Engineer: What surface does the binder cover on this target, the NosL protein of Desmospora activa?

Analyst: A patch made of a helix and neighbouring loops, rich in phenylalanines and other nonpolar side chains, with arginines alongside. The structures and outcomes here are all computed, with no measurement behind them.

Engineer: The target sequence is: MKALIQQHQTMRISELSKRLQVSEMTVHRDLKPLIEEGLVSRTYGGVEWKTPVENQSRGCPLCERTGDQRLLYRLMLNDQQVETACCPHCGLIRHRQKRGQVVQVLCQDFFTNTTISAEHAWFVFDPQVEIGCCHPQVVSFASKETAERFIVGFGGSLHSHASASDQLHGNARACHSSQKGVDPS

The starting binder, 94 residues long and our first reference, is: ERFLEIINSKLKNEKEYRRFEELHREFDRKAEELVQRKLSGLTNFVFGVYNYLKRGVEVPEEFLQFLRIRKENLKKLAELVEEFKEELEREFGQ

In silico complex, binder last:
Amino acid sequence: MKALIQQHQTMRISELSKRLQVSEMTVHRDLKPLIEEGLVSRTYGGVEWKTPVENQSRGCPLCERTGDQRLLYRLMLNDQQVETACCPHCGLIRHRQKRGQVVQVLCQDFFTNTTISAEHAWFVFDPQVEIGCCHPQVVSFASKETAERFIVGFGGSLHSHASASDQLHGNARACHSSQKGVDPS
Amino acid sequence: ERFLEIINSKLKNEKEYRRFEELHREFDRKAEELVQRKLSGLTNFVFGVYNYLKRGVEVPEEFLQFLRIRKENLKKLAELVEEFKEELEREFGQ
């Protein structure tokens, strides 16, 4: 049960019952110790694997995917909640949606994986490398110089936080084609 | 990268797509031996390193640490990219 949930990240109770060939009552009973250990959390009609290093995350507030650690964009809200976007693409869009509620925004320098203030970060759009799941891909850096060095190897266009936010303002479309081409409007 | 996009645009039929995938898969296997890390998009990262080397620009130290590649393997990596590019040009470069 544990390994199956870890592999798929999220599963419904009915699917666990089918795959393990046990009753749903048995699934509920056997999930209890995993939930108590903090390895698994309940979702609507199922369970999800909790990342061992972080707080609970329900996935990106826009695309619901879990992002690469080097890409996360975190919004600290005035009600003491934290929203974690999978990447700066979704993070910048969500920041604009929540702007009156945002106290602080943090992201990662992609090369060093260090936490930085997103409002002072530099963003590269559409690099020629598959890093994240959202399009246009957006990657963040602590300094302009670091972003320019990344562009030498991988291309893309350079933006400040304000420019990056404006670039995405009219393009709050569906993130990745794997969402069957559904655009959030 | 752009080179791979150009090659891909020249592919005319399912047989050529399958051959390209075979060559790409073999390249990734060899690159994994030099990089010693499994990454989604490894091909593009490796082409990125090659772009720095071809331009005579130092590969960022942070990027070398990210890939876990040793500096003594950079020449081998560059040679691997050149061989792959030459193979693709020979098979599809019309």
């Amino acid at each position: 049960m544990k390994a199956l949930i870890q592999q798929h990240q999220t599963m419904r109770i009915s699917e666990l019952s089918k795959r393990l060939q046990v009753s749903e009552m048995t699934v509920h009973r056997d999930l209890k110790p995993l939930i108590e250990e903090g390895l698994v959390s309940r979702t609507y009609g199922g369970v999800e694997w909790k990342t061992p290093v972080e707080n609970q995350s329900r996935g990106c507030p826009l695309c619901e995917r879990t992002g690469d650690q080097r890409l996360l964009y975190r919004l600290m809200l005035n009600d003491q909640q934290v929203e974690t976007a999978c990447c700066p693409h979704c993070g910048l869009i969500r920041h604009r949606q929540k702007r009156g509620q945002v106290v602080q925004v943090l992201c990662q320098d992609f090369f060093t994986n260090t936490t930085i203030s997103a409002e002072h970060a530099w963003f590269v759009f559409d690099p020629q490398v598959e890093i994240g799941c959202c399009h246009p891909q957006v990657v963040s850096f602590a300094s302009k110089e670091t972003a320019e060095r990344f562009i030498v190897g991988f291309g893309g266009s350079l933006h400040s936080h304000a420019s990056a936010s404006d670039q995405l303002h009219g393009n709050a479309r569906a993130c990745h084609s794997s969402q069957k081409g559904v655009d959030p409007s | 990268e752009r080179f791979l996009e150009i090659i891909n645009s020249k592919l005319k039929n399912e047989k050529e797509y399958r051959r390209f995938e075979e060559l790409h898969r073999e390249f990734d296997r060899k690159a994994e031996e030099l990089v010693q890390r499994k990454l989604s998009g490894l091909t593009n990262f490796v082409f990125g390193v090659y772009n720095y080397l071809k331009r005579g620009v130092e590969v960022p130290e942070e990027f070398l640490q990210f890939l876990r590649i040793r500096k003594e393997n950079l020449k081998k990596l560059a040679e691997l990219v050149e061989e792959f590019k030459e193979e693709l040009e020979r098979e599809f470069g019309q």

Does changing binder phenylalanine 45 to histidine leave affinity intact?

Analyst: No, predicted affinity drops sharply. Phe45, in the binder's third helix, rests against the target's Phe110, Val129, Ile131 and Phe154. With histidine, no reliable bound arrangement emerges. A smaller, more polar ring probably suits this greasy cluster poorly.

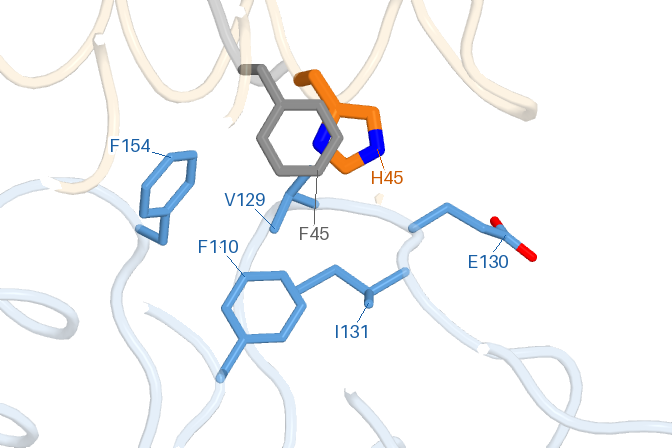
Phenylalanine 45 to histidine beside target Phe110, Val129, Ile131 and Phe154, with the old side chain gray, the new one orange and target residues blue. Throughout, dashed lines are the polar contacts of just the one model drawn; the discussion ignores those that don't recur across predictions.

Engineer: True or false: glutamate 61 to aspartate would boost affinity.

Analyst: False; predicted affinity stays about level. Glu61, in the fourth helix, only grazes target Arg149, and the shorter aspartate makes no lasting contact. There seems to be little to lose here. The reference stays.

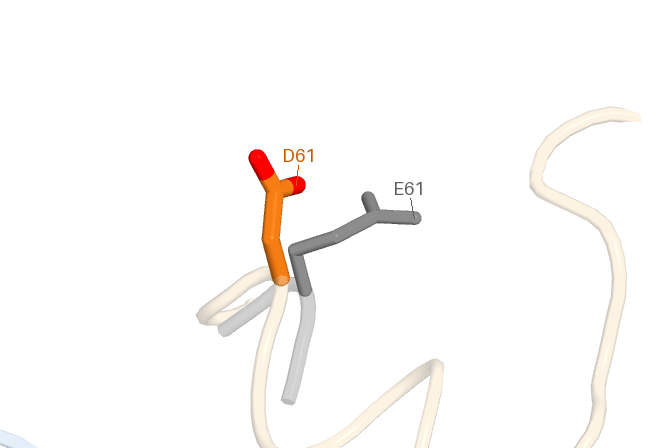
Glutamate 61 to aspartate, with no target residue near enough to draw.

Engineer: Characterise the binding outcome of phenylalanine 66 to tryptophan.

Analyst: Severely impaired binding, as modelled. Phe66, also in the fourth helix, lies against target Arg70 and Phe110, while the tryptophan design cannot be placed on the target with confidence. The double ring may be too bulky for that spot.

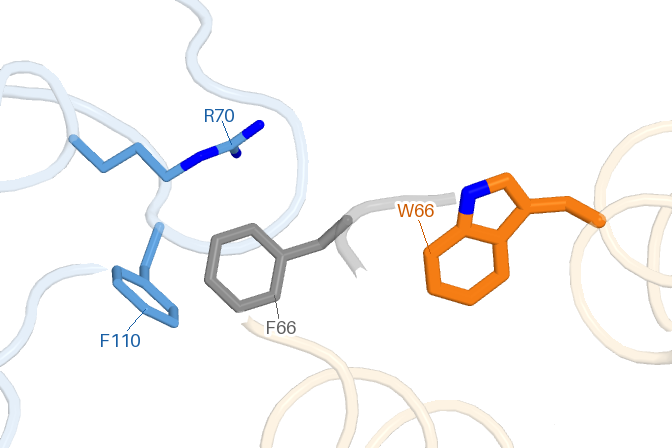
Phenylalanine 66 to tryptophan, laid onto the reference pose beside target Arg70 and Phe110.

Engineer: Tighter or looser binding with glycine 41 to aspartate and phenylalanine 66 to tryptophan together?

Analyst: Much looser, by prediction, again without a trustworthy complex. In the reference, loop residue Gly41 brushes target Val129, and Phe66 meets Arg70 and Phe110. The tryptophan is already damaging alone, so this says little about the aspartate. Neither change is kept.

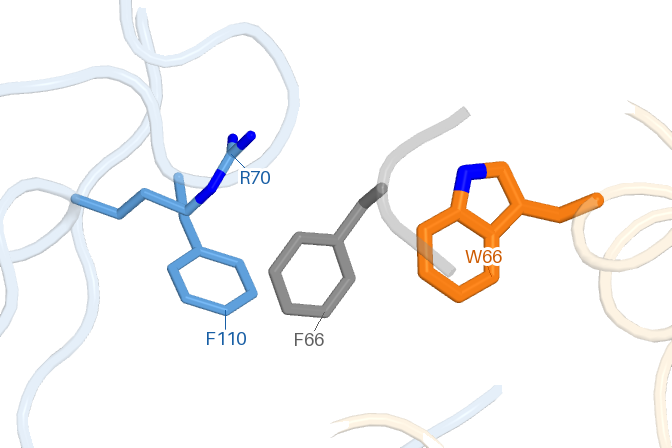
Phenylalanine 66 to tryptophan in the double change, laid onto the reference pose beside target Arg70 and Phe110.

Engineer: Does phenylalanine 63 to isoleucine tend to improve or spoil binding?

Analyst: It is predicted to improve it greatly. Phe63, in the fourth helix, contacts target Phe111 and Phe154, and isoleucine keeps only Phe111. But the binder settles differently: its Tyr52 now reaches Phe154 and hydrogen bonds to the backbone of target Phe150, while its Asn51 nestles against target Gly153. A smaller side chain that is still nonpolar plausibly lets the third helix sit closer. This design becomes the reference.

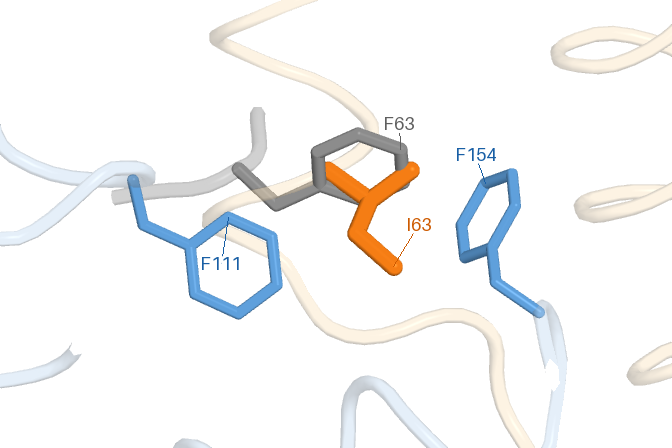
Phenylalanine 63 to isoleucine beside target Phe111 and Phe154.

Engineer: If asparagine 44 to isoleucine went into that reference, would the complex be more or less stable?

Analyst: Far less stable, in the prediction. Either side chain at this third-helix position touches target Val129, but with isoleucine the binder moves and its Tyr52 loses target Phe154. The branched side chain may need more room than it has, despite its nonpolar neighbour.

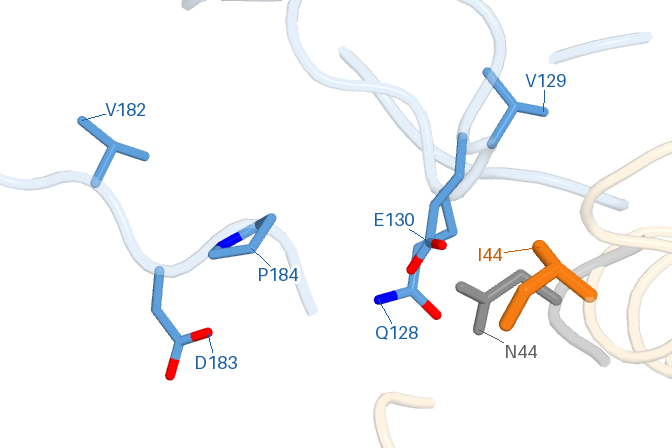
Asparagine 44 to isoleucine near target Gln128, Val129 and Glu130.

Engineer: Does phenylalanine 45 to histidine leave affinity intact now that Ile63 is present?

Analyst: No, predicted affinity drops clearly. Phe45 contacts target Val129, Ile131 and Phe154, whereas histidine retains just Val129. The binder is displaced, and a new contact between its Arg2 and target Gln128 evidently does not make up the loss. Again, the site seems to prefer a more hydrophobic ring.

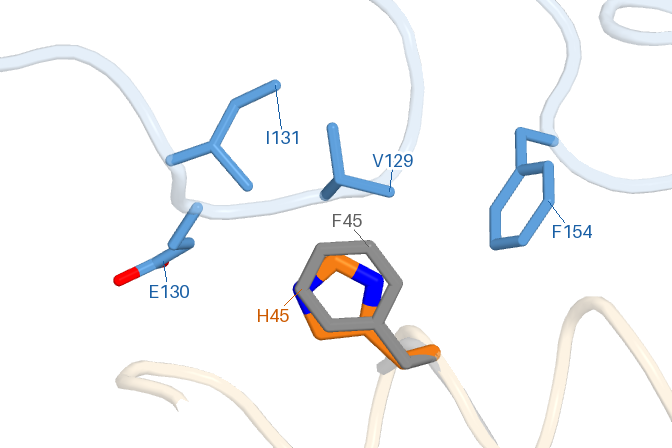
Phenylalanine 45 to histidine in the Ile63 binder, near target Val129, Ile131 and Phe154.

Engineer: True or false: glycine 41 to aspartate, on its own, would boost affinity.

Analyst: False; computed affinity goes down steeply. Gly41 has no consistent target contact in this reference. Aspartate skims target Val129 and Glu130, the binder repositions, and its Tyr52 again comes off target Phe154. Repulsion from Glu130 could be responsible, or the loop may need the flexibility of glycine.

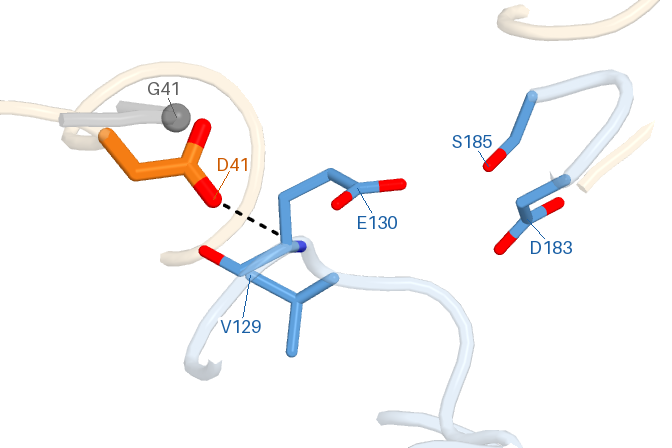
Glycine 41 to aspartate near target Val129, Glu130, Asp183 and Ser185.

Engineer: Characterise the outcome of phenylalanine 66 to tryptophan in the Ile63 binder.

Analyst: Heavily impaired predicted binding. Phe66 still sits against target Arg70 and Phe110 in the reference, and tryptophan once more gives no dependable complex. Trimming nearby position 63 apparently does not make room for the larger ring.

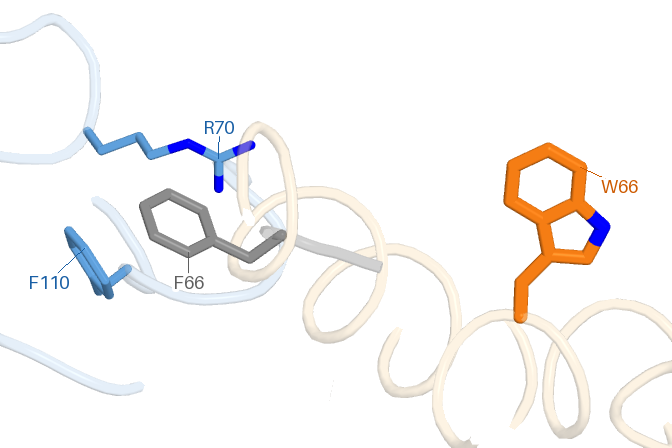
Phenylalanine 66 to tryptophan, laid onto the Ile63 reference pose beside target Arg70 and Phe110.

Engineer: Tighter or looser after serine 40 to tyrosine?

Analyst: Neither, really, as predicted. Neither serine nor tyrosine engages the target consistently from this loop position, so the added ring seems to be tolerated but unused. Ser40 stays.

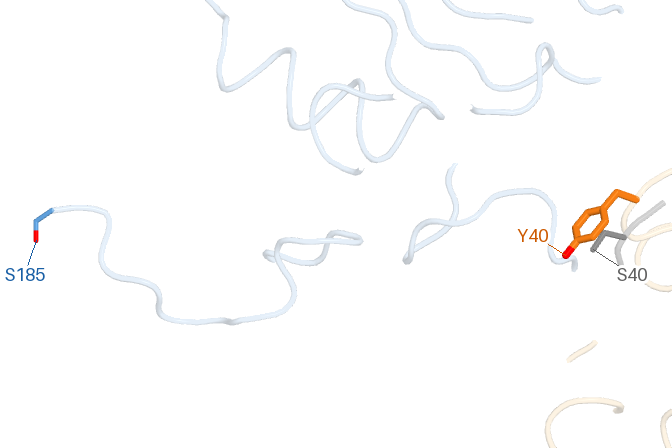
Serine 40 to tyrosine near target Ser185.

Engineer: Does threonine 43 to leucine tend to improve or spoil binding?

Analyst: It is predicted to spoil it badly. Thr43 has no persistent contact with the target, yet the leucine design has no credible bound position. The contacts do not explain this. Threonine might help shape the beginning of the third helix, but that is conjecture.

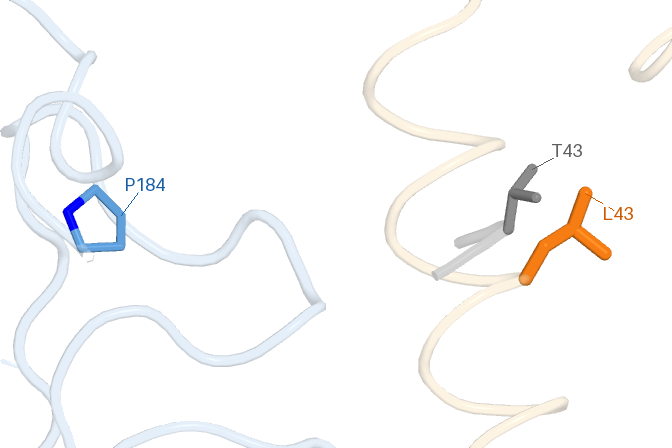
Threonine 43 to leucine near target Pro184.

Engineer: With phenylalanine 45 to tyrosine, would the complex be more or less stable?

Analyst: About equally stable, by prediction. Tyrosine keeps target Val129 and Phe154, though it gives up Ile131. Set beside histidine, this suggests that a six-membered aromatic ring is what counts, and that a hydroxyl can be accommodated. The reference keeps Phe45.

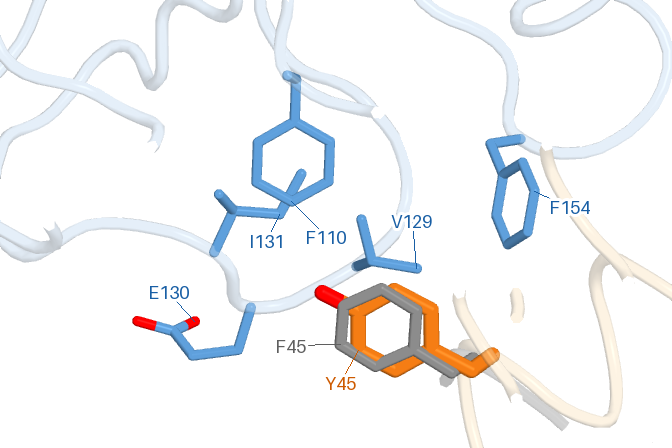
Phenylalanine 45 to tyrosine beside target Phe110, Val129, Ile131 and Phe154.

Engineer: Does asparagine 44 to glycine leave affinity intact?

Analyst: No, predicted affinity actually increases. Asn44 presses against target Val129, while glycine only lightly meets Gln128, Val129 and Phe154. Glycine usually destabilises a helix, but together with the isoleucine result, this suggests that space is tight here and removing the side chain eases the fit. The design with Gly44 and Ile63 is the new reference.

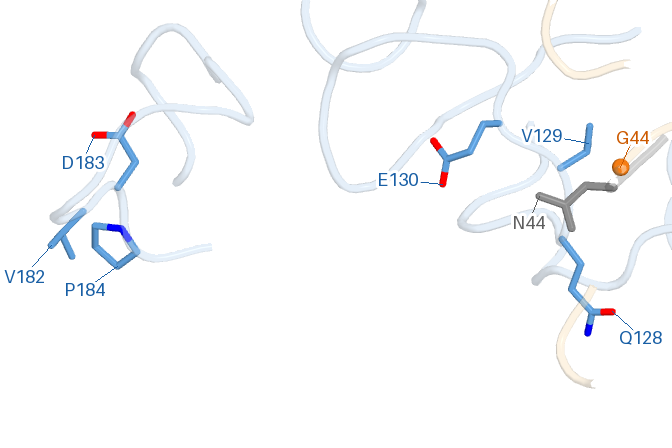
Asparagine 44 to glycine near target Gln128, Val129 and Glu130.

Engineer: True or false: phenylalanine 66 to methionine would boost affinity.

Analyst: False; predicted affinity falls a long way. Methionine touches the same target residues as Phe66 does in this reference, Arg70, Phe110 and Phe111, but the binder sits differently. Its Tyr52 loses target Phe154 and a hydrogen bond to the Gly153 backbone.

There are apparent gains: binder Ser40 bonds to the backbone of target Glu130, binder Val57 and Pro60 meet target Val152 and Phe111 respectively, and binder Arg37 moves away from the similarly charged Arg70. They are not enough. With both flexible methionine and bulky tryptophan faring poorly, phenylalanine's particular size and flat shape probably hold the binder in place.

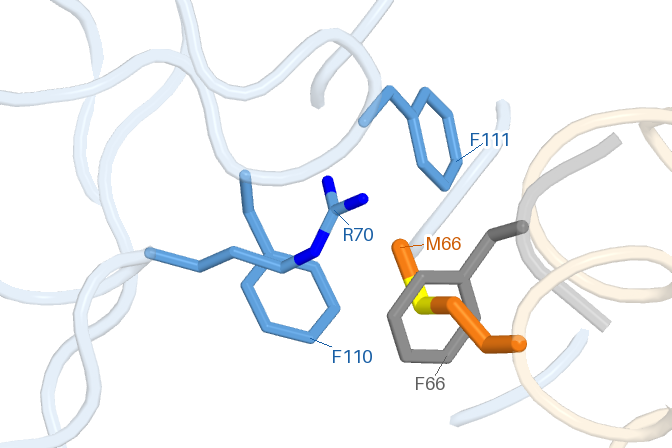
Phenylalanine 66 to methionine beside target Arg70, Phe110 and Phe111.

Engineer: Characterise the outcome of arginine 55 to isoleucine together with glutamate 62 to tryptophan.

Analyst: Improved binding, as modelled. Arg55, in the third helix, lies against target Val152 and hydrogen bonds to its backbone, whereas isoleucine hardly reaches it. Glu62, in the fourth helix, touches target Phe111 and forms a salt bridge with Arg149. Tryptophan gives up that bridge but spreads over Phe111, Thr146, Arg149 and Phe150. Binder Phe45 also trades a contact with target Phe110 for one with Phe111.

The broad ring may bury enough surface to outweigh the lost polar bonds, but neither change appears alone, so the credit belongs to the pair. Both are carried forward.

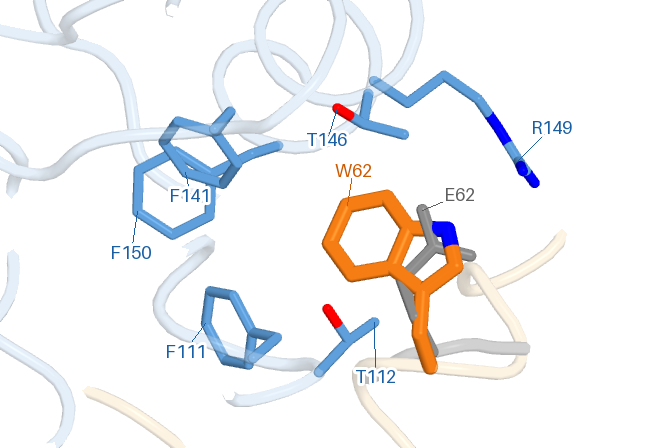
Glutamate 62 to tryptophan near target Phe111, Thr146, Arg149 and Phe150.

Engineer: Which design comes out best overall?

Analyst: That one, with Gly44, Ile55, Trp62 and Ile63. Its interface is confidently modelled, and it is predicted to bind far better than the starting design. Its sequence is: ERFLEIINSKLKNEKEYRRFEELHREFDRKAEELVQRKLSGLTGFVFGVYNYLKIGVEVPEWILQFLRIRKENLKKLAELVEEFKEELEREFGQ

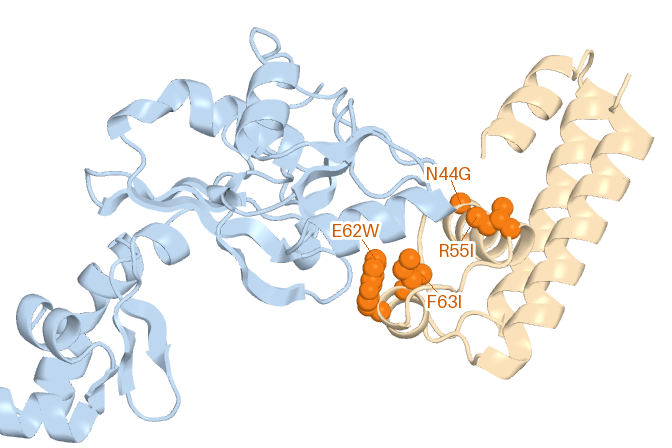
The final complex, with the target pale blue, the binder pale orange and the side chains that differ from the start as orange spheres.

Engineer: So what does this target want from a binder?

Analyst: The predictions favor a closely fitted nonpolar face over the target's Phe110, Phe111, Val129, Ile131 and Phe154. On the binder, that means phenylalanine or tyrosine at 45, phenylalanine at 66, the more compact isoleucine at 63, and glycine at 44. Tryptophan at 62, paired with isoleucine at 55, extends the coverage toward target Thr146 and Phe150.

Binder Asn51 and Tyr52 hydrogen bond to the backbone of the target helix. Neither is varied, but Tyr52 gains or loses target Phe154 in step with several large swings, so that contact looks worth preserving. Binder positions 40 and 61 tolerate the changes tried without benefiting.

The predictions argue against histidine at 45, tryptophan or methionine at 66, isoleucine at 44, aspartate at 41 and leucine at 43. Here they favor side chains sized to their site, and extra bulk or hydrophobicity is no guarantee of a gain.